Student: The target is an arsenate reductase from the Terrabacteria group: MATGPSAAPIIQVFGLEGDQTTRAAIRFFKERRAPISFVDLRKRSIAPGELRRFTERLGARAILNEASRAYLDAGLGYLRMDDAAIIERLLHDPGLVRLPLVRRGNEVTVGRAEPTWTAWVKGSGGP

The starting design is a 65-residue minibinder: MSEAERADAQYDAMLNLLAYLAIAYKKTGDERIKEILRILRPEAEAFEKKNGFSFHAVFSSVFGD

Co-folded model of the target and the binder:
């Protein structure tokens, strides 16, 4: 079995199709012909191992959307939550997740991160 | 290399394989690629359950479930 050069790491995008920042990220990569794997969080919650790739690198609080309706309705601003408590809530309520979550291998972003994404696309080595 | 790093590397390798097969299927319509994905799916799902990941978005993009 002959081996060829590896394809660039797939870029994984987690978000909601109704979310403007998610749509902007999808469009950003599509216009630059960077293939992505899109995970629609309306269809399924983020898996624990998938979320860990983000929380280990950015911290759980960076992933928590403190402006979301879900955050406000649950009164989370009145709670003192450690990382484990935040992770538990993020796993069960995608409405709490700051969108989009974007990953290329061990590199992750939360929210709008076009400078980082530009570096990924230019450094990936191929259309 | 830690066990967590090995599991992450295995997940990334599987994700790359499956995602690029799905992209190739959508570009070409080659039903042999779709059949390969169907054959790989049970092993991928066993990996998911063992390690707390999911490939569902990839399989859903091809099979519609």
């Amino acid at each position: 079995m002959a081996t060829g050069p590896s394809a660039a790491p797939i870029i994984q995008v987690f978000g909601l199709e109704g979310d403007q920042t998610t749509r902007a990220a999808i469009r950003f990569f599509k216009e630059r012909r960077a293939p992505i794997s899109f995970v629609d969080l309306r269809k399924r919650s983020i898996a624990p191992g998938e979320l860990r790739r983000f929380t280990e690198r950015l911290g759980a609080r960076a992933i928590l959307n403190e402006a979301s309706r879900a955050y406000l309705d649950a009164g989370l601003g009145y709670l003192r939550m450690d990382d484990a408590a935040i992770i538990e809530r993020l796993l069960h309520d995608p409405g709490l997740v700051r969108l989009p979550l974007v990953r290329r291998g061990n590199e992750v972003t939360v929210g709008r991160a076009e400078p980082t994404w530009t570096a990924w696309v230019k450094g990936s080595g191929g259309p | 290399m830690s066990e967590a790093e090995r599991a992450d590397a295995q997940y990334d390798a599987m994700l790359n394989l499956l995602a690029y097969l799905a992209i190739a299927y959508k570009k070409t319509g080659d039903e042999r690629i779709k059949e390969i994905l169907r054959i790989l799916r049970p092993e991928a799902e066993a990996f998911e359950k063992k390690n707390g990941f999911s490939f569902h978005a990839v399989f859903s993009s091809v099979f519609g479930d």

How does it sit?

Tutor: Its first helix does most of the work. Binder D8 and D12 pair with target R52, R53 and R103, Y11 hydrogen-bonds to target Q12 and E50, and L15, N16, A19 and Y20 gather around target I10. The binder loop at 52–54 meets target R44, G49 and E50. All structures and outcomes here are computed, with no measured affinities behind them.

Student: Take that as the reference. Could binder substitutions L15->Q and S54->Y cost it some grip?

Tutor: Yes, the predicted grip loosens greatly. Q15 trades packing on target I10 for a hydrogen bond to S37. Y54 rests on target A47, losing serine's bonds to R44 and E50. The ring may be too bulky for this loop.

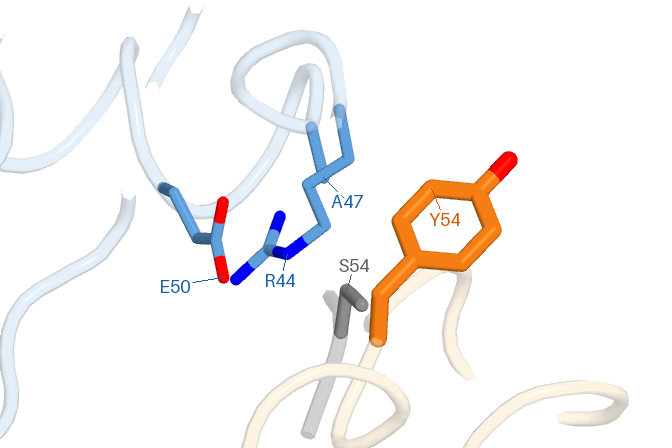
S54->Y near target R44, A47 and E50, with the old side chain gray, the new one orange and target residues blue. Here and below, any dashes link polar atoms that lie close in one sampled model; the discussion ignores those that don't recur across predictions.

Student: Does A4->K with I23->L improve binding, or is it a liability?

Tutor: It improves predicted binding and becomes the reference. A4 had no steady contact, whereas K4 reaches target E56 for a salt bridge and packs on R52 despite their like charge. That plausibly explains the gain, though L23, which only grazes the target as I23 did, may contribute. Binder S54 loses its backbone bond to target E50.

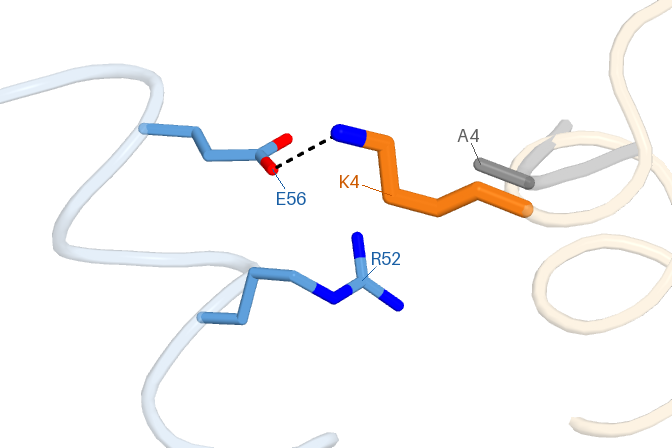
A4->K beside target R52 and E56.

Student: Are A19->V and A57->E likely to make the binder stickier?

Tutor: Yes, likely stickier, and this mutant is the new reference. V19 offers target I10 a larger nonpolar group. E57 keeps the packing on target V39 and adds a salt bridge to R44, while binder S54 regains its backbone bond. Either substitution could be responsible.

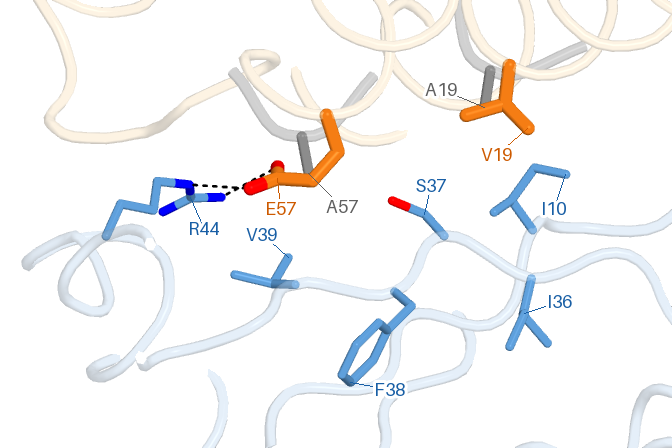
A19->V and A57->E with target I10, V39 and R44.

Student: Does the K4->V, N16->F mutant show enhanced affinity over the reference?

Tutor: No, predicted affinity is comparable, so the reference stays. V4 loses the bridge to target E56. F16 packs on target A7 and I10, but both it and binder Y20 lack the earlier bonds to the target backbone. New packing may offset those losses.

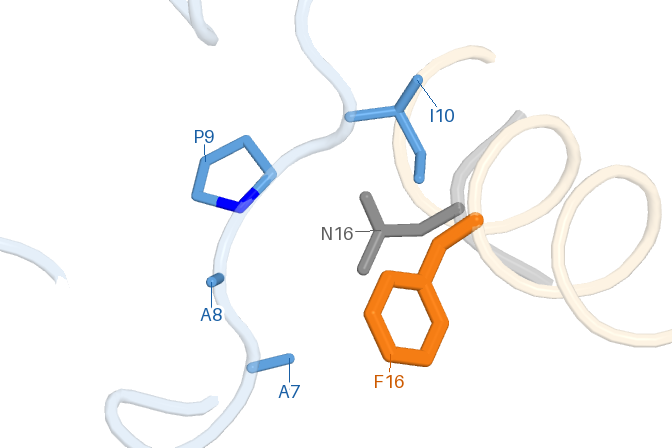
N16->F against target residues A7 to I10.

Student: Could N16->R and S54->R loosen the grip?

Tutor: Yes, sharply, in the prediction. R16 still touches target I10 but loses asparagine's backbone bond and its packing on P9. R54 lies against target R44, where like charges may repel.

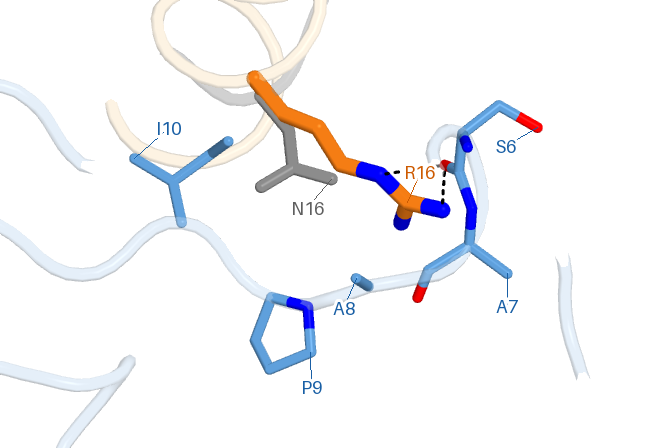
N16->R near target residues S6 to I10.

Student: Is D12->N with L15->Q an improvement or a liability?

Tutor: Neither; it's predicted to be neutral. N12 replaces salt bridges with hydrogen bonds to target R53, R103 and N106, and Q15 leaves I10 to bond with R103. Since Q15 is tolerated here, S54->Y becomes the likelier culprit in the first mutant.

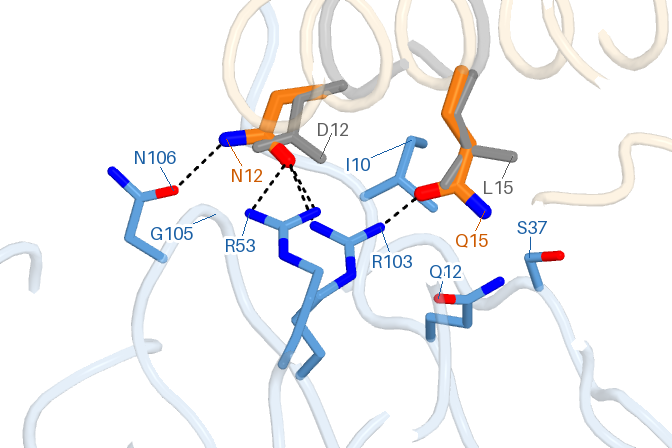
D12->N and L15->Q among target I10, R53, R103 and N106.

Student: Are Y11->L and Y20->M likely to add stickiness?

Tutor: No, the binder is likely less sticky. L11 cannot make tyrosine's hydrogen bonds to target Q12 and E50, and has no steady contact. M20 keeps target I10 and P35 but lets go of A7 and A8.

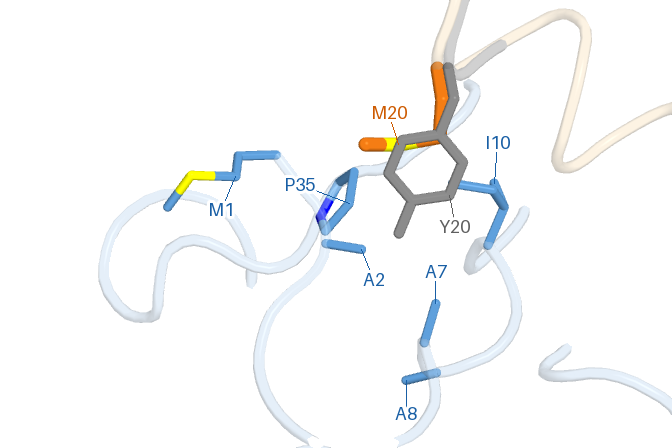
Y20->M beside target A7, A8, I10 and P35.

Student: Does N16->Y with E57->L enhance affinity?

Tutor: No, predicted affinity is diminished. Y16 packs much as F16 did, and the same bonds to the target backbone disappear. L57 touches target V39, K43 and R44 but cannot form the salt bridge, which may be the costlier loss.

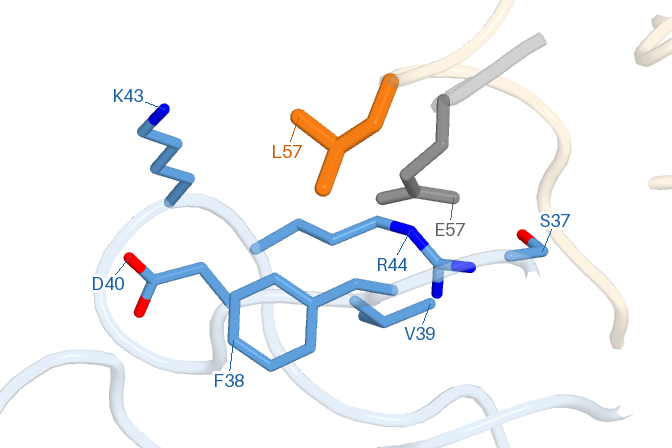
E57->L near target V39, K43 and R44.

Student: Could D8->W and D12->Y cost some grip?

Tutor: Yes, a great deal by prediction, and the mutant has no reliable placement. Both aspartates paired with the target's arginine cluster, so bulky neutral rings presumably sacrifice the charge match and crowd the site.

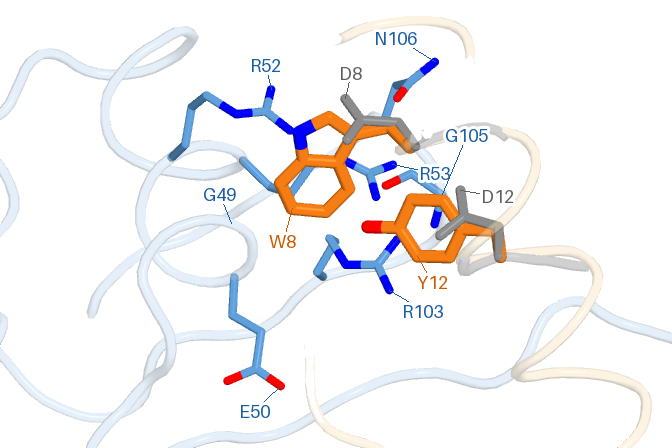
D8->W and D12->Y overlaid on the reference pose, near target R52, R53 and R103.

Student: Does D12->L with L15->Y help or hurt?

Tutor: It's a major predicted liability, with no trustworthy binding position. Leucine cannot bond to target R53 and R103 as aspartate or asparagine can, and tyrosine may be too large beside I10.

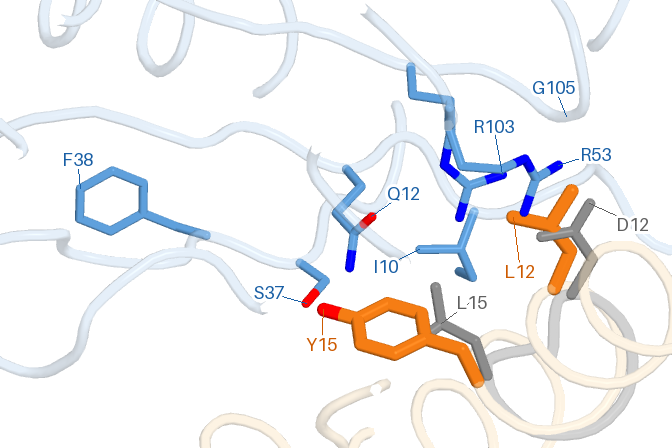
D12->L and L15->Y overlaid on the reference pose, near target I10, R53 and R103.

Student: Should L15->E and H56->F make it stickier?

Tutor: No, it's likely unchanged. E15 keeps target I10 and adds a bridge to R103, and F56 packs on R44, which histidine only brushed. Binder Y11 and N16 lose bonds to target E50 and I10, perhaps cancelling the gains.

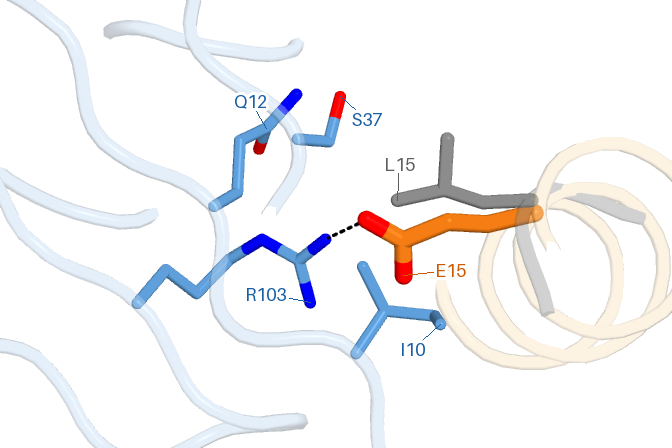
L15->E with target I10 and R103.

Student: Does the Y20->M, F53->V mutant have higher affinity?

Tutor: No, computed affinity is comparable. M20 again gives up target A7 and A8, while V53 covers G49 and E50 as phenylalanine did. That suggests Y11->L drove the earlier decline with M20.

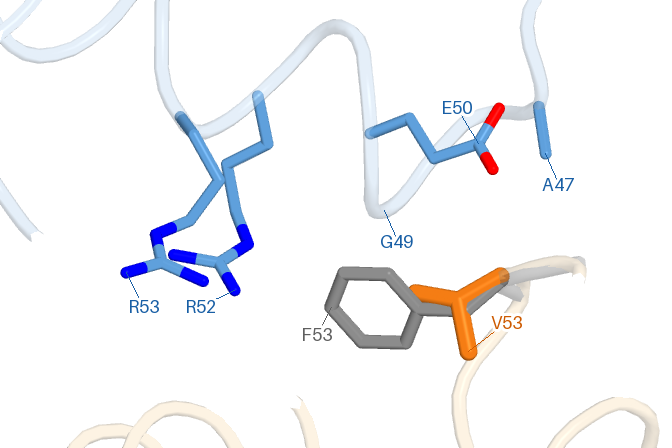
F53->V beside target G49 and E50.

Student: Could D12->Y and Y20->W weaken the hold?

Tutor: Yes, the predicted hold is far weaker, and the docking is uncertain. Y12 removes the acid facing target R53 and R103, while W20 may fit poorly by I10 and P35. Their effects can't be separated.

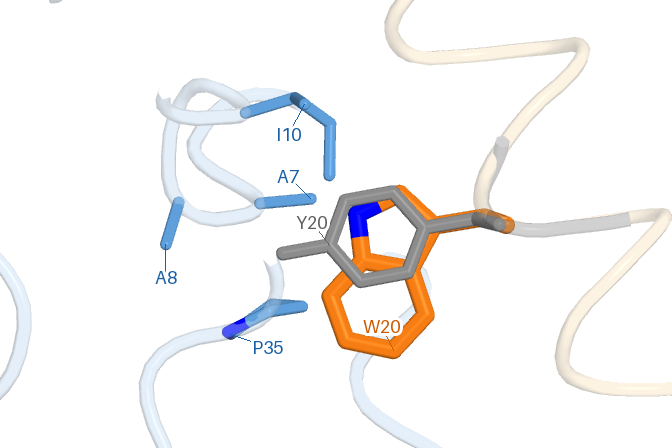
Y20->W overlaid on the reference pose, near target A7, A8, I10 and P35.

Student: Do K4->L and V19->E improve binding or impair it?

Tutor: Neither; the prediction is neutral. L4 keeps target R52 but loses the E56 bridge. E19 still packs on target I10 and adds a hydrogen bond to S37, which may compensate.

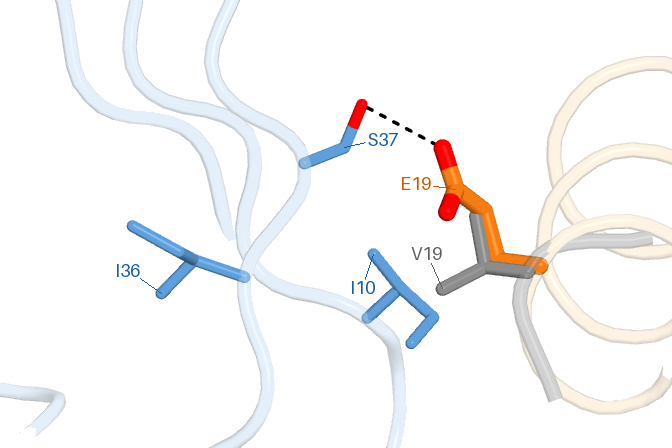
V19->E with target I10, I36 and S37.

Student: Is L15->N with E57->M likely to be stickier?

Tutor: No, likely far less sticky. N15 hardly reaches target I10, and M57 packs on V39 and K43 without the R44 bridge. Losing both packing and a charge pair may explain it.

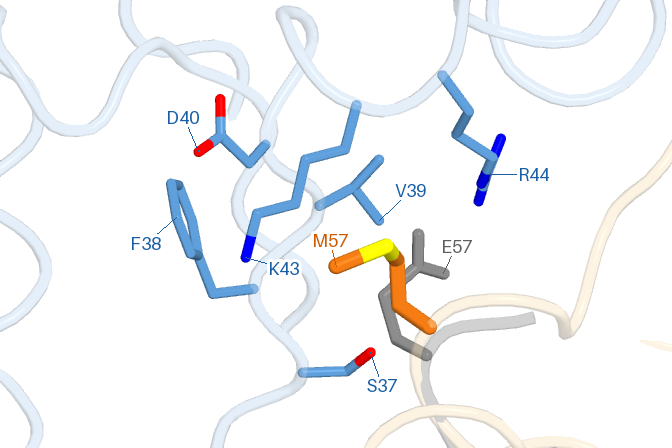
E57->M near target V39, K43 and R44.

Student: Do S54->H and E57->D raise affinity above the reference?

Tutor: No, predicted affinity is greatly diminished. H54 keeps the backbone bond to target E50 and adds packing on R44 and A47, while D57 keeps V39 and the R44 bridge. The contacts don't explain the drop, though position 54 has again grown.

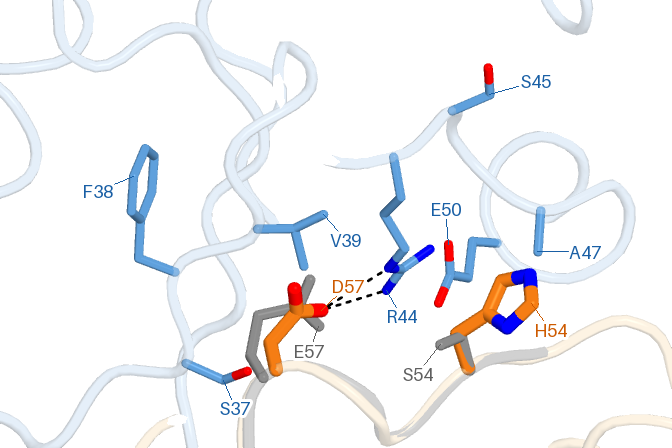
S54->H and E57->D around target V39, R44, A47 and E50.

Student: Could K4->Y and D8->E cost any grip?

Tutor: No, the modelled grip stays about as before. Y4 exchanges the E56 bridge for bonds to the target backbone at G49 and R53. E8 bridges target R53 and R57 instead of R52 and R53, so either acid seems to serve.

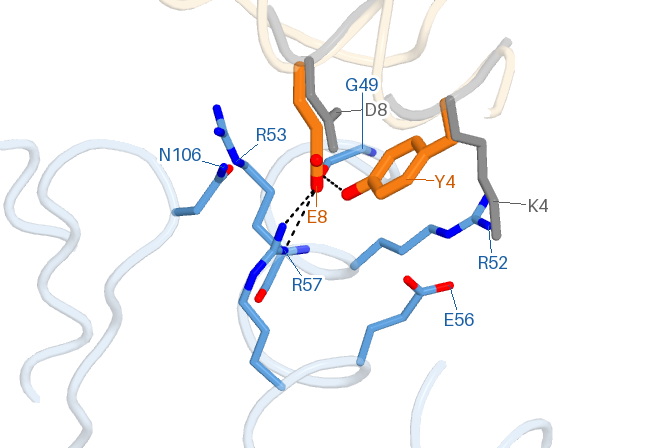
K4->Y and D8->E with target G49, R52, R53, E56 and R57.

Student: Is L15->V with S54->E a gain or a liability?

Tutor: It's a large predicted liability. V15 still packs on target I10, and E54 even gains a bridge to R44. The contacts offer little explanation, but every mutant enlarging S54 has fared badly, whatever the charge.

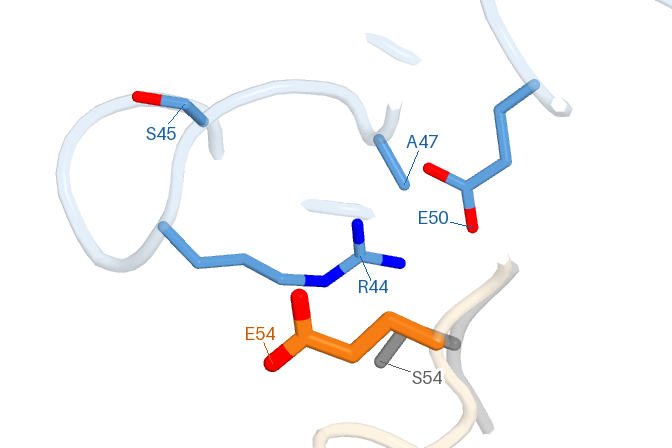
S54->E near target R44, A47 and E50.

Student: Are Y20->L and F53->R likely to make it stickier?

Tutor: No, likely much less sticky, with no dependable pose. Leucine lacks tyrosine's hydrogen bond, but so did the tolerated methionine. I suspect the arginine more, since it brings positive charge near the target's arginine cluster.

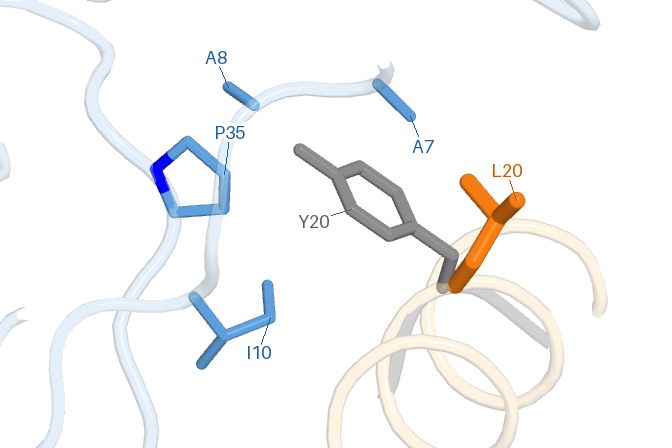
Y20->L overlaid on the reference pose, near target A7, A8, I10 and P35.

Student: Which design comes out best overall?

Tutor: The reference carrying A4->K, A19->V, I23->L and A57->E. It is predicted to bind far better than the start, with a confidently modelled interface: MSEKERADAQYDAMLNLLVYLALAYKKTGDERIKEILRILRPEAEAFEKKNGFSFHEVFSSVFGD

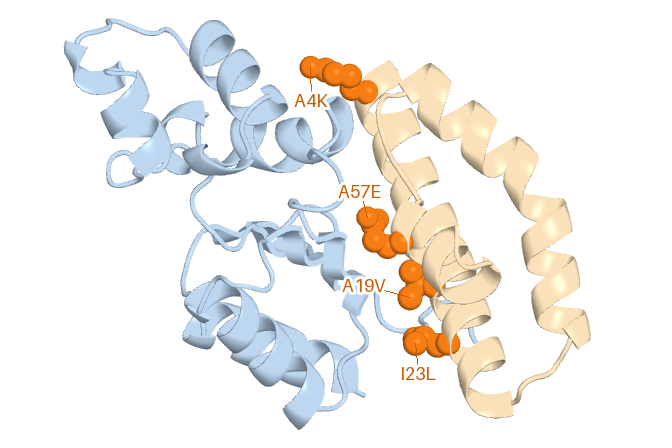
The final complex, with the target pale blue, the binder pale orange and side chains changed from the start as orange spheres.

Student: So what does this target want from a binder?

Tutor: The predictions favor an acid at binder position 8 and aspartate or asparagine at 12, facing the target's arginines, with tyrosine at 11 bonding to target Q12 and E50. Around target I10 they favor L15, N16, V19 and Y20, though glutamine or glutamate at 15, phenylalanine at 16, glutamate at 19 and methionine at 20 appear tolerated. The binder loop suits a nonpolar residue at 53 and a small serine at 54. Glutamate at 57 complements target R44, while lysine at 4 pairs with target E56 but seems replaceable.

They disfavor nonpolar or aromatic residues at 8 and 12, leucine at 11, arginine at 53, larger residues at 54 and losing the acid at 57. Since every mutant carries two substitutions, these preferences for individual positions remain inferences.